Fitting a minibinder to a bacterial YhcH/YjgK/YiaL family protein

How can a binder grip a surface where small hydrophobic patches lie among charges of both signs, many of them on loops? It must cover the greasy spots while leaving polar groups either water or a partner. Here the target is a bacterial YhcH/YjgK/YiaL family protein, and the binder is a helical minibinder of 90 residues. Every structure and every effect on binding comes from computation, not experiment.

Target sequence: MIVSDLQNSSRIEGLHPLFKALFEYVKANDLLHAELGRIELKGDDLYINNVNPECVASDKQVLEVHRDYIDVHILLEGTETIGWTAIGDVSCEIKPYEKEGDCALYSDTPAVFVTLRPEQFMIVYPEDPHAPVIGEGKIRKLIAKVRI

Starting binder: SRFRREVREVIRLIRELREDPRSERRLEKLEAAAYRIFRRHREELESHGITEKEIARYFAEFQHFYNIRDEEKLRAKLRQAEARFEALLR

Predicted starting complex, target first:
Amino acid sequence: MIVSDLQNSSRIEGLHPLFKALFEYVKANDLLHAELGRIELKGDDLYINNVNPECVASDKQVLEVHRDYIDVHILLEGTETIGWTAIGDVSCEIKPYEKEGDCALYSDTPAVFVTLRPEQFMIVYPEDPHAPVIGEGKIRKLIAKVRI
Amino acid sequence: SRFRREVREVIRLIRELREDPRSERRLEKLEAAAYRIFRRHREELESHGITEKEIARYFAEFQHFYNIRDEEKLRAKLRQAEARFEALLR
């Protein structure tokens, strides 16, 4: 997993062929004031969900695991905490992996909590179980999906 | 009761989302309404046999509906959710 900010995204853009296009798009567009919903940058290979979720308490959120996609969580407004733990440390499965939705769920307690401010991001790979949207109140964020 | 009133509201919001399954605004309203039940009424949910793990799973499933590409699969998930909440009124 990677935690950084939009100003410094060039450091990690070489880690996937589609990262540069993703971060250039996000920097070039005022997505905080754009419509909510899905933005397809390259069909199903690269898309963004622009969302305005209500945060939940840490003990009410679960770990999610994806297999087909990298998640790039980019905060636009508010404060978000994301829990993380290593894939080797999860054991309490509550939803087995389903191809539709590309998701499995675990109820293990996160080992690490990362708090994002606006213009900060967290990249999570399939080996990175994570618990997003922890906090209080509404936030505005992007969830980019980058096909492995 | 407040519990029953809130459950009826969630059912209404599920039905509204089924009419326009890609509406982010309707999904947001549904998530918030469901979360209020899960936060406020845990004892009542437990009295209906709904465990802490099931609560966490059901809420997390709502949070991932935006990733379900097959609209018919999404509608099926929404019907399942509707049935779960209807059972709480019996």
């Amino acid at each position: 997993m990677i935690v950084s900010d939009l100003q410094n995204s060039s450091r990690i853009e070489g880690l996937h062929p589609l990262f540069k296009a993703l971060f250039e798009y996000v920097k070039a567009n005022d997505l905080l004031h754009a419509e909510l919903g899905r933005i397809e940058l390259k069909g199903d290979d690269l898309y963004i969900n622009n969302v305005n979720p209500e945060c939940v308490a840490s003990d009410k959120q679960v770990l999610e695991v994806h297999r087909d996609y990298i998640d790039v969580h980019i905060l636009l407004e508010g404060t978000e905490t994301i829990g993380w733990t290593a894939i080797g440390d999860v054991s309490c499965e509550i939803k087995p992996y389903e191809k539709e939705g590309d998701c499995a769920l675990y109820s293990d307690t996160p080992a690490v909590f990362v708090t994002l401010r606006p213009e900060q991001f967290m990249i999570v790979y399939p080996e990175d179980p994570h618990a997003p949207v922890i906090g209080e109140g509404k936030i505005r964020k992007l969830i980019a999906k980058v096909r492995i | 009761s407040r519990f029953r009133r809130e459950v009826r509201e969630v059912i209404r919001l599920i039905r509204e989302l089924r009419e326009d399954p890609r509406s982010e605004r309707r999904l947001e309203k549904l998530e918030a309404a469901a979360y209020r039940i899960f936060r406020r009424h845990r004892e009542e949910l437990e009295s209906h046999g709904i465990t802490e793990k099931e609560i966490a799973r059901y809420f997390a499933e709502f949070q991932h509906f935006y990733n379900i590409r097959d609209e018919e699969k999404l509608r099926a998930k929404l019907r399942q959710a509707e049935a779960r909440f209807e059972a709480l009124l019996r």

Each trial edits the current lead, initially the starting binder.

Problem 1: Could you say whether Lys53→Pro/Tyr66→Phe is favourable for binding?

Solution: No, it is predicted to be highly unfavourable. Binder Lys53 originally rests on target Ile94, and binder Tyr66 on target Asn49 and Ile143, but the variant cannot be placed reliably. Proline may disturb helix 3, though neither edit is tested alone.

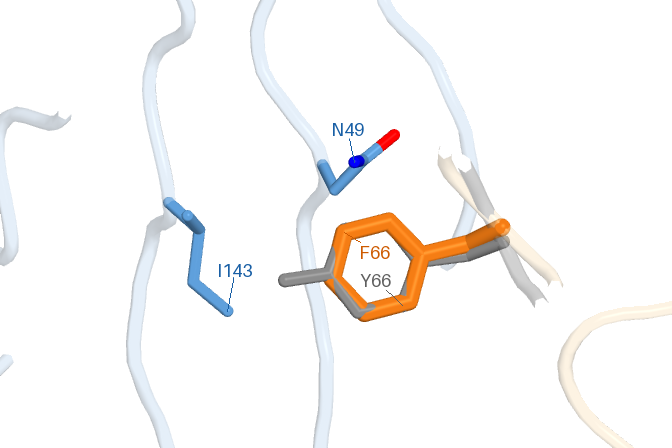
Tyr66→Phe beside target Asn49 and Ile143, with the old side chain gray, the new one orange and target residues blue. Throughout, dashed lines are the polar contacts of just the one model drawn; a bond that most other predictions lack is treated as absent in the text.

Problem 2: Does Glu28→Lys/Arg69→Lys tighten or loosen the modelled complex?

Solution: It loosens the modelled complex greatly, leaving no trustworthy pose. In the current lead, binder Glu28 forms a salt bridge with target Lys138, and binder Arg69 with target Glu40 and Asp44. Reversing the first charge or shortening the reach of the second could be responsible.

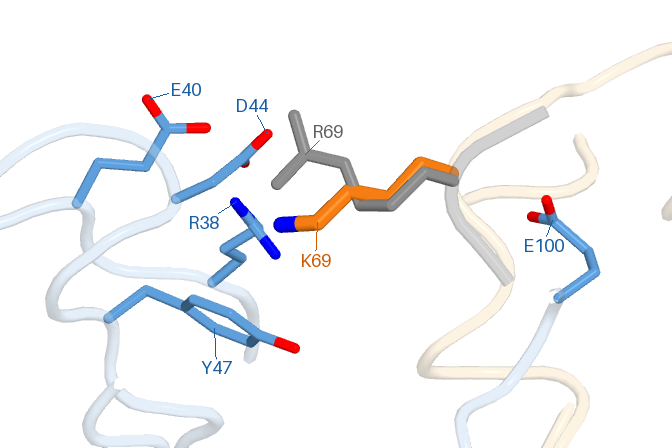
Arg69→Lys, overlaid on the earlier pose, near target Arg38, Glu40 and Asp44.

Problem 3: True or false: Arg42→Glu/Arg69→Gln/Lys77→Phe weakens binding.

Solution: True, predicted binding becomes far weaker, with no dependable pose. Binder Arg42 sits near target Lys60, so an acid there looks attractive. However, the other edits remove charges that pair with target Glu40, Asp44 and Glu98, which may outweigh any benefit.

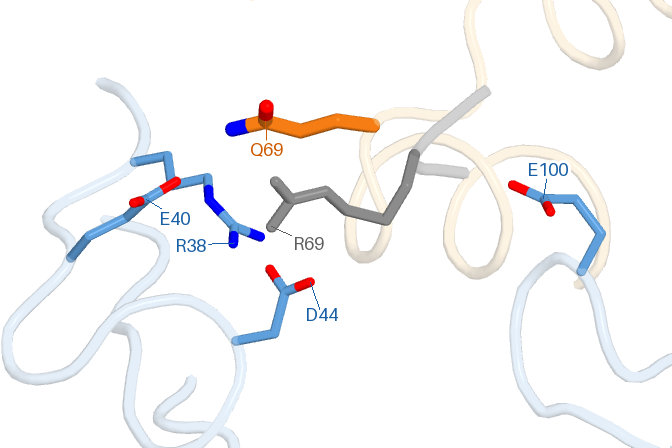
Arg69→Gln, overlaid on the earlier pose, near target Glu40, Asp44 and Glu100.

Problem 4: Does the Glu24→Tyr/Lys53→Asp/Ile68→Asn variant bind more tightly than the current lead?

Solution: No, predicted binding is essentially unchanged, although the pose differs. Binder residue 24 moves from target Leu36, Gly37 and Val51 to target Glu54, while binder residues 53 and 68 leave target Ile94 and Glu100. The shift obscures each edit's contribution.

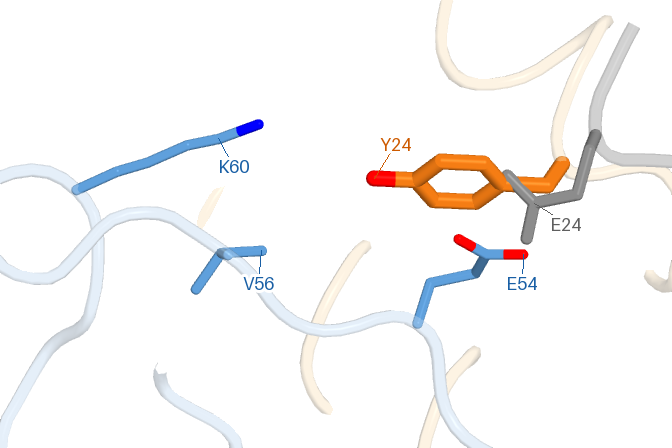
Glu24→Tyr near target Glu54, Val56 and Lys60, with the old binder overlaid on the new pose.

Problem 5: Is Glu24→Gly a favourable change?

Solution: Yes, the predicted gain is large, and this becomes the current lead. Gly24, in binder helix 2, only grazes target Leu36 and Gly37, while binder Glu28 and Tyr35 gain packing against target Leu36 and Glu54, respectively. Removing the side chain probably lets the helix settle better, despite some contacts lost elsewhere.

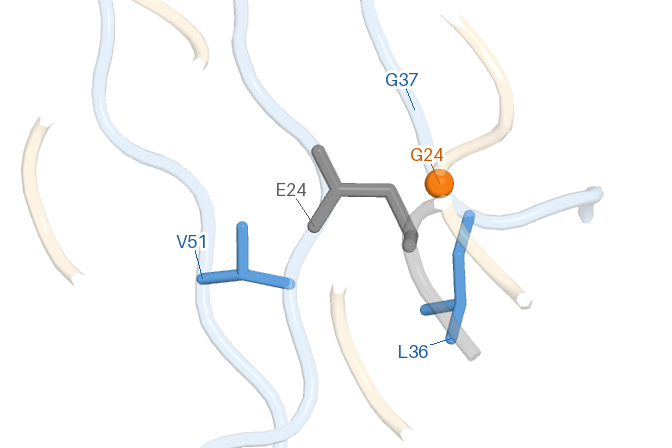
Glu24→Gly beside target Leu36, Gly37 and Val51.

Problem 6: Does His64→Gln/Glu86→Arg tighten or loosen the complex?

Solution: Neither; the modelled complex is about as stable, and the current lead stays. Binder Gln64 preserves histidine's hydrogen bond to target Glu64 and its packing against target Cys103, suggesting that an amide can do the same job. Binder residue 86 makes no steady contact in either form.

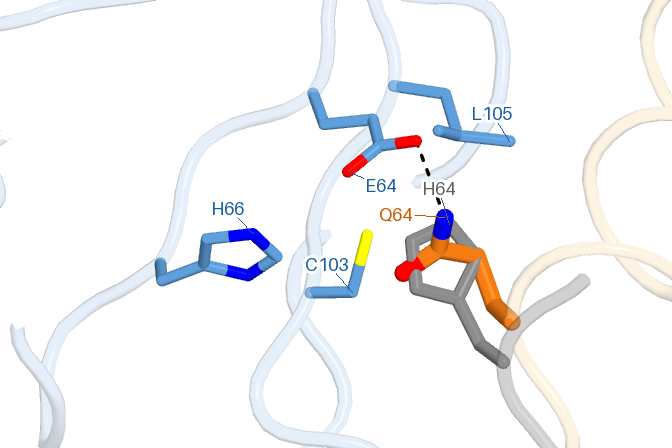
His64→Gln among target Glu64, His66, Cys103 and Leu105.

Problem 7: True or false: Ala60→Gly weakens binding.

Solution: True, predicted binding is weaker. The methyl of binder Ala60 lies against target Leu105, which glycine scarcely reaches. The loss probably reflects that missing hydrophobic contact, and perhaps a more flexible helix 3.

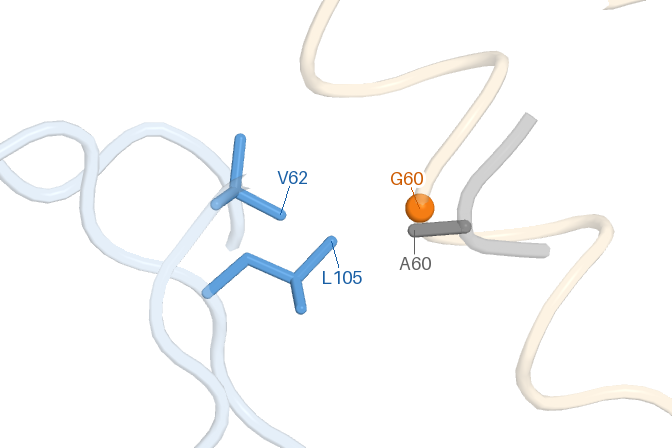
Ala60→Gly beside target Val62 and Leu105.

Problem 8: Does Lys53→Leu/Arg57→Lys give tighter binding than the current lead?

Solution: No, computed binding hardly changes. Binder residue 53 still touches target Ile94, and binder residue 57 shifts from target Lys95 to Ile94. Old and new side chains all offer hydrocarbon surface, which may be enough here.

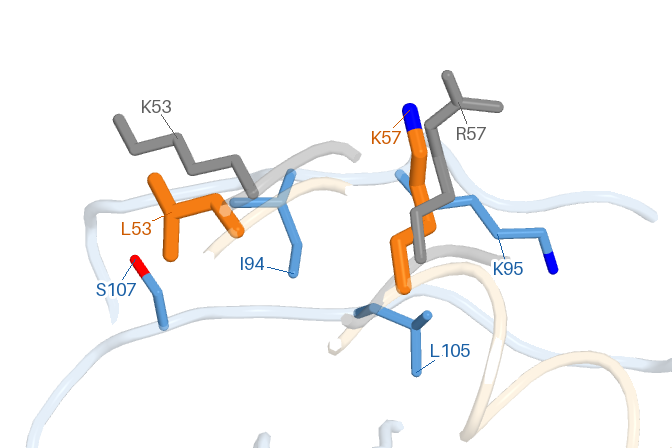
Lys53→Leu/Arg57→Lys near target Ile94 and Lys95.

Problem 9: Could you say whether Ala56→Lys/His64→Gln/Tyr66→His is favourable?

Solution: Yes, it is predicted to be favourable, and all three edits are carried forward. Binder Lys56 reaches beyond alanine to hydrogen-bond with the backbone of target Asp59 and lie against target Lys60 and Val62. Binder Gln64 keeps the existing contacts, while binder His66 retains target Asn49 but releases Val51 and Ile143. The added reach is a plausible cause, though no edit is isolated.

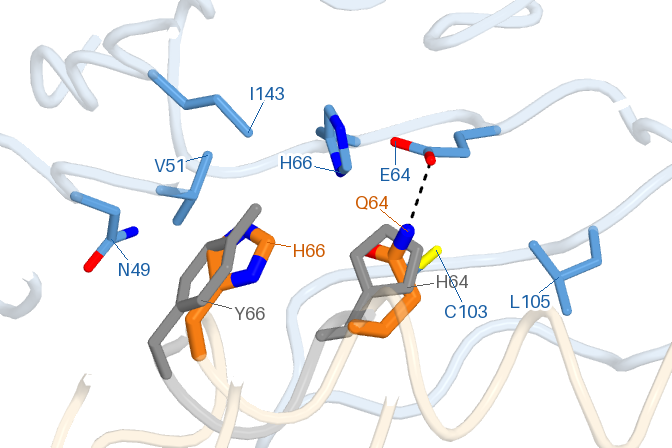
His64→Gln/Tyr66→His near target Asn49, Glu64, Cys103 and Ile143.

Problem 10: Does Tyr35→Met/Glu61→Asn/Gln63→Leu tighten or loosen the complex?

Solution: It loosens the modelled complex severely, and no reliable pose emerges. In the current lead, binder Tyr35 hydrogen-bonds to the backbone of target Cys55, binder Gln63 bonds to target Gln61, and binder Glu61 touches target Lys95. Methionine and leucine are poor substitutes for those hydrogen-bonding side chains, which may explain the loss.

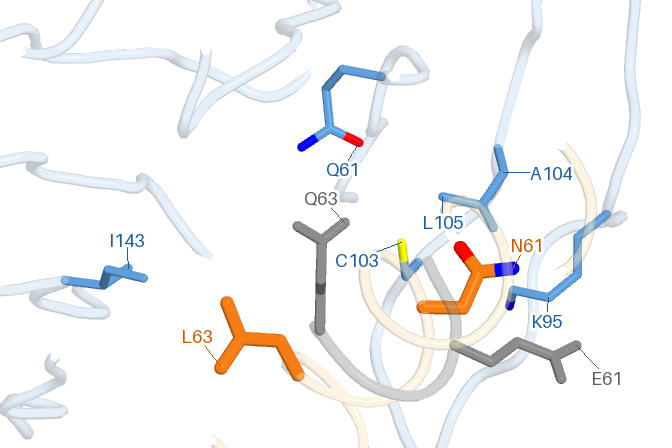
Glu61→Asn/Gln63→Leu, overlaid on the earlier pose, near target Gln61 and Lys95.

Problem 11: True or false: Gln63→Trp weakens binding.

Solution: True, it is computed to be weaker. Tryptophan gives up the bond to target Gln61, covers target Val51, Pro53, Val133 and Ile143, and hydrogen-bonds to target Glu64. Meanwhile binder Gln64 loses its packing against that glutamate, and binder Arg22 its salt bridge to target Glu40. The ring may win its contacts at the expense of the wider fit.

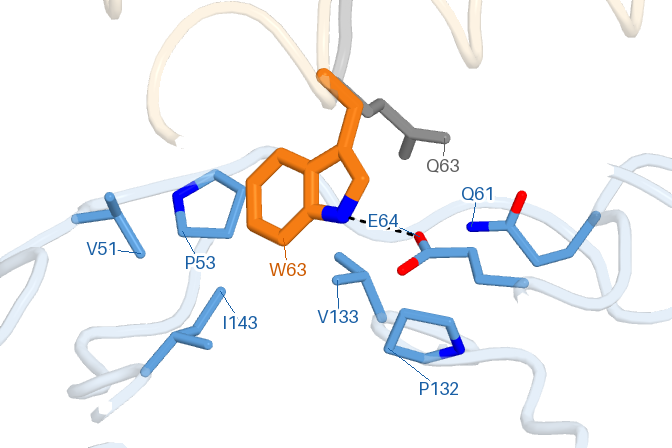
Gln63→Trp among target Val51, Pro53, Gln61, Glu64 and Val133.

Problem 12: Does the Arg39→Tyr/Asn67→Arg variant bind more tightly than the current lead?

Solution: No; predicted binding is much weaker, and the pose is uncertain. Binder Arg39 has no steady contact, whereas binder Asn67 brushes target Tyr47, His66 and Lys145, among others. A long cation there may be crowded or repelled, though the tyrosine could also contribute.

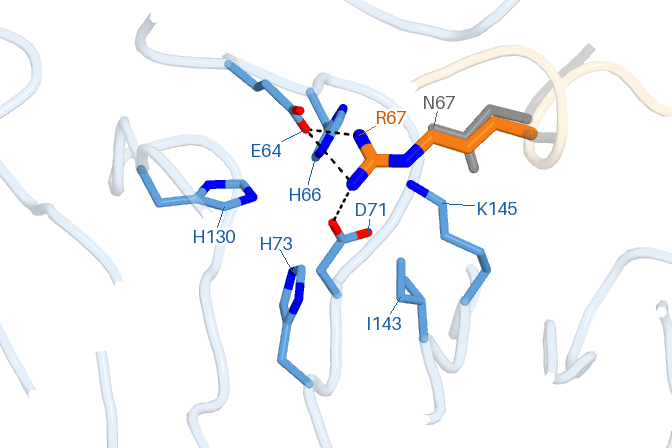
Asn67→Arg near target Glu64, His66, Asp71 and Lys145.

Problem 13: Is Arg22→Glu/Tyr35→Ile/Lys56→Tyr a favourable change?

Solution: No, the prediction is unfavourable. Binder Tyr56 reproduces lysine's contacts, but binder Glu22 loses the salt bridge to target Glu40. Binder Ile35 drops the bond to target Cys55 and only skims target Glu54 and Val56. These two losses seem the likelier causes.

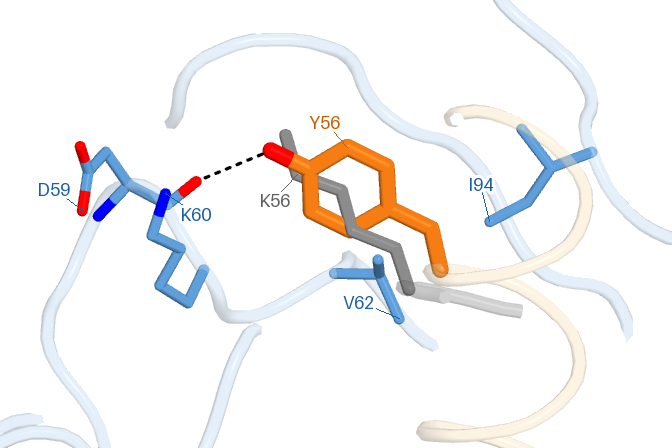
Lys56→Tyr beside target Asp59, Lys60 and Val62.

Problem 14: Does Glu61→Trp tighten or loosen the complex?

Solution: It loosens the modelled complex drastically, leaving no credible placement. Binder Glu61, in helix 3, lies against target Lys95. A bulky, uncharged ring may fit poorly there, but that modest contact does not explain the size of the loss.

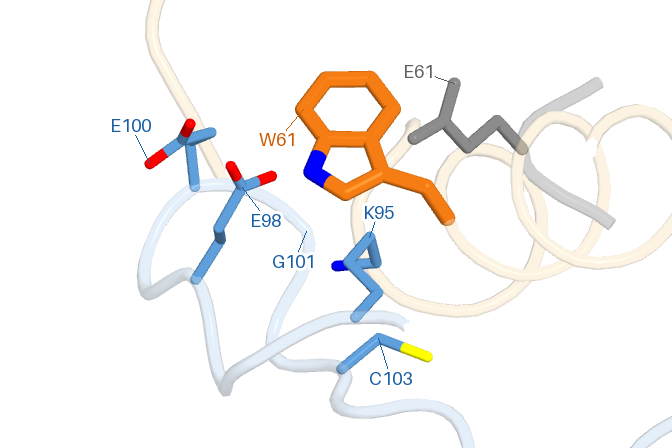
Glu61→Trp, overlaid on the earlier pose, near target Lys95, Glu98 and Cys103.

Problem 15: True or false: Tyr35→His/Gln63→Arg/Phe85→Leu weakens binding.

Solution: True, predicted binding is far weaker, and the binder sits differently. Binder His35 loses tyrosine's hold on target Glu54, Cys55 and Val56, while binder Arg63 bonds to the backbone of target Lys60 instead of to target Gln61. Binder residue 85 stays out of contact. Tyr35 again looks important, though it is not tested alone.

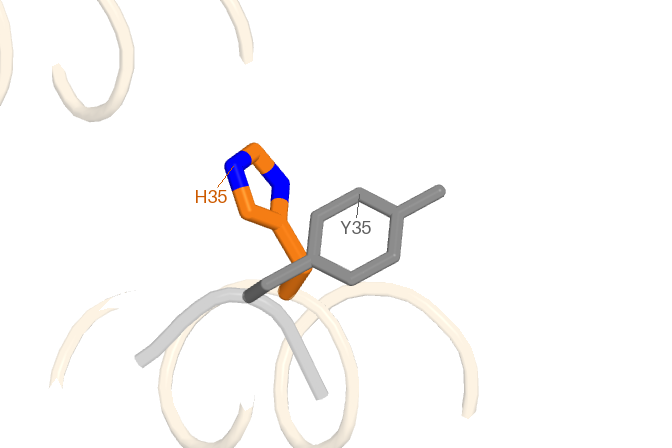
Tyr35→His, with the old binder overlaid on the new pose.

Problem 16: Does Arg39→Val/Arg57→Leu give tighter binding than the current lead?

Solution: Yes, predicted binding is tighter, and both edits are kept. Binder Val39 lightly touches target Val56, where arginine had no steady partner, and binder residue 57 moves from target Ile94 to Lys95. Shedding positive charge near a lysine-bearing surface may help, but several contacts disappear elsewhere, so contacts alone do not explain the gain.

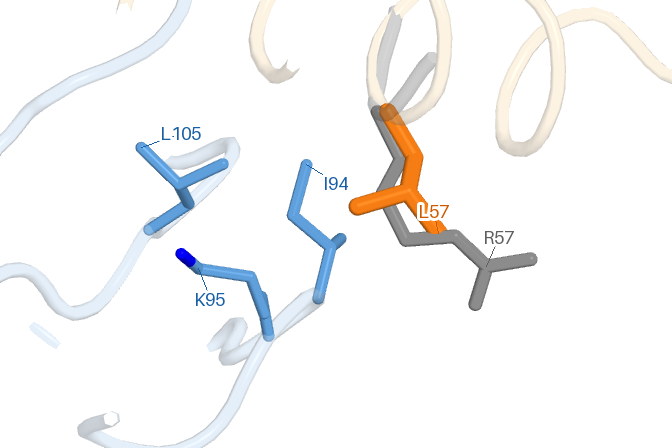
Arg57→Leu near target Ile94, Lys95 and Leu105.

Problem 17: Could you say whether Gln63→Trp is favourable on this new current lead?

Solution: No, it is again predicted to be unfavourable. The ring reaches the same hydrophobic patch and bonds to target Glu64, while binder Gln64 again loses packing there. The repeat suggests that bulk at position 63 disturbs its neighbour.

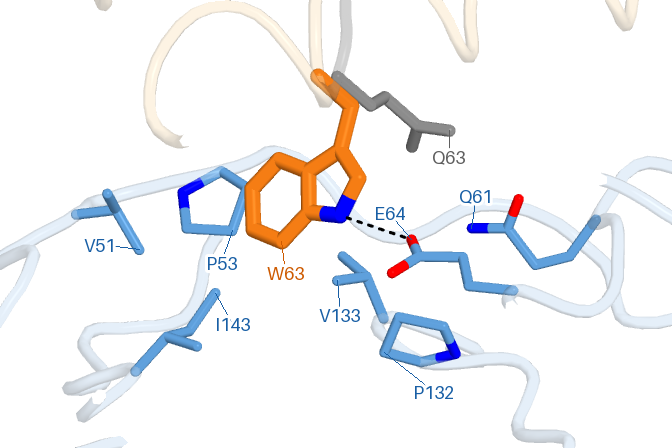
Gln63→Trp beside target Val51, Pro53, Glu64 and Ile143.

Problem 18: Does Ile68→Val tighten or loosen the complex?

Solution: Neither; modelled binding barely shifts, and the edit is not kept. Either side chain in this binder loop only grazes target Glu100 and Gly101, so one carbon probably matters little.

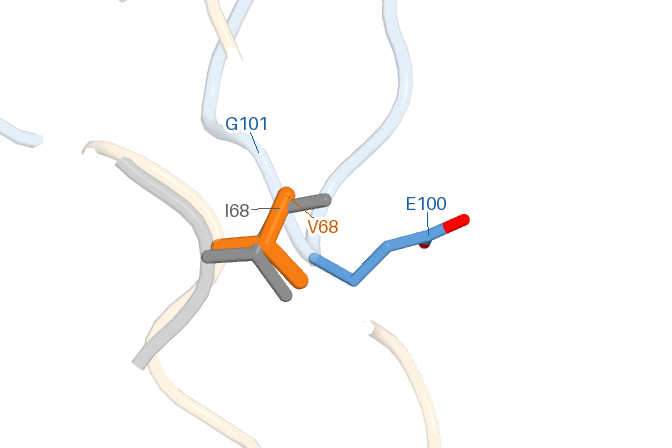
Ile68→Val near target Glu100 and Gly101.

The best design overall comes from trial 16 and is predicted to bind far better than the start. It carries Glu24→Gly/Arg39→Val/Ala56→Lys/Arg57→Leu/His64→Gln/Tyr66→His.

Final binder: SRFRREVREVIRLIRELREDPRSGRRLEKLEAAAYRIFVRHREELESHGITEKEIKLYFAEFQQFHNIRDEEKLRAKLRQAEARFEALLR

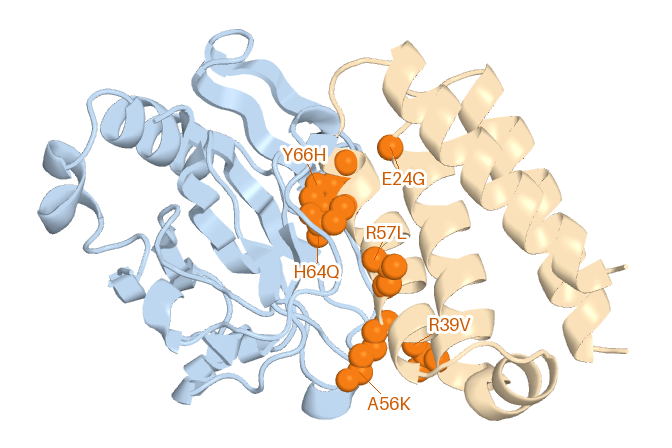
The final complex, with the target pale blue, the binder pale orange and side chains that differ from the start as orange spheres.

What does this target want from a binder? On binder helix 2, the predictions favour glycine at 24, an acid at 28 facing target Lys138, and tyrosine at 35 against target Glu54 to Val56. On binder helix 3, they favour a long side chain at 56 that reaches the backbone of target Asp59, alanine over glycine at 60, and hydrogen-bonding groups at 64 and 66 for target Glu64 and Asn49. Valine at binder position 39 and leucine at 57 are favoured as a pair over arginines. Binder Arg69 and Lys77 supply salt bridges to target Asp44 and Glu98.

The predictions disfavour tryptophan at binder positions 61 and 63, even where it adds contacts. Less certainly, because the edits come in groups, they argue against proline at 53, arginine at 67, and replacing binder Tyr35 or Arg69.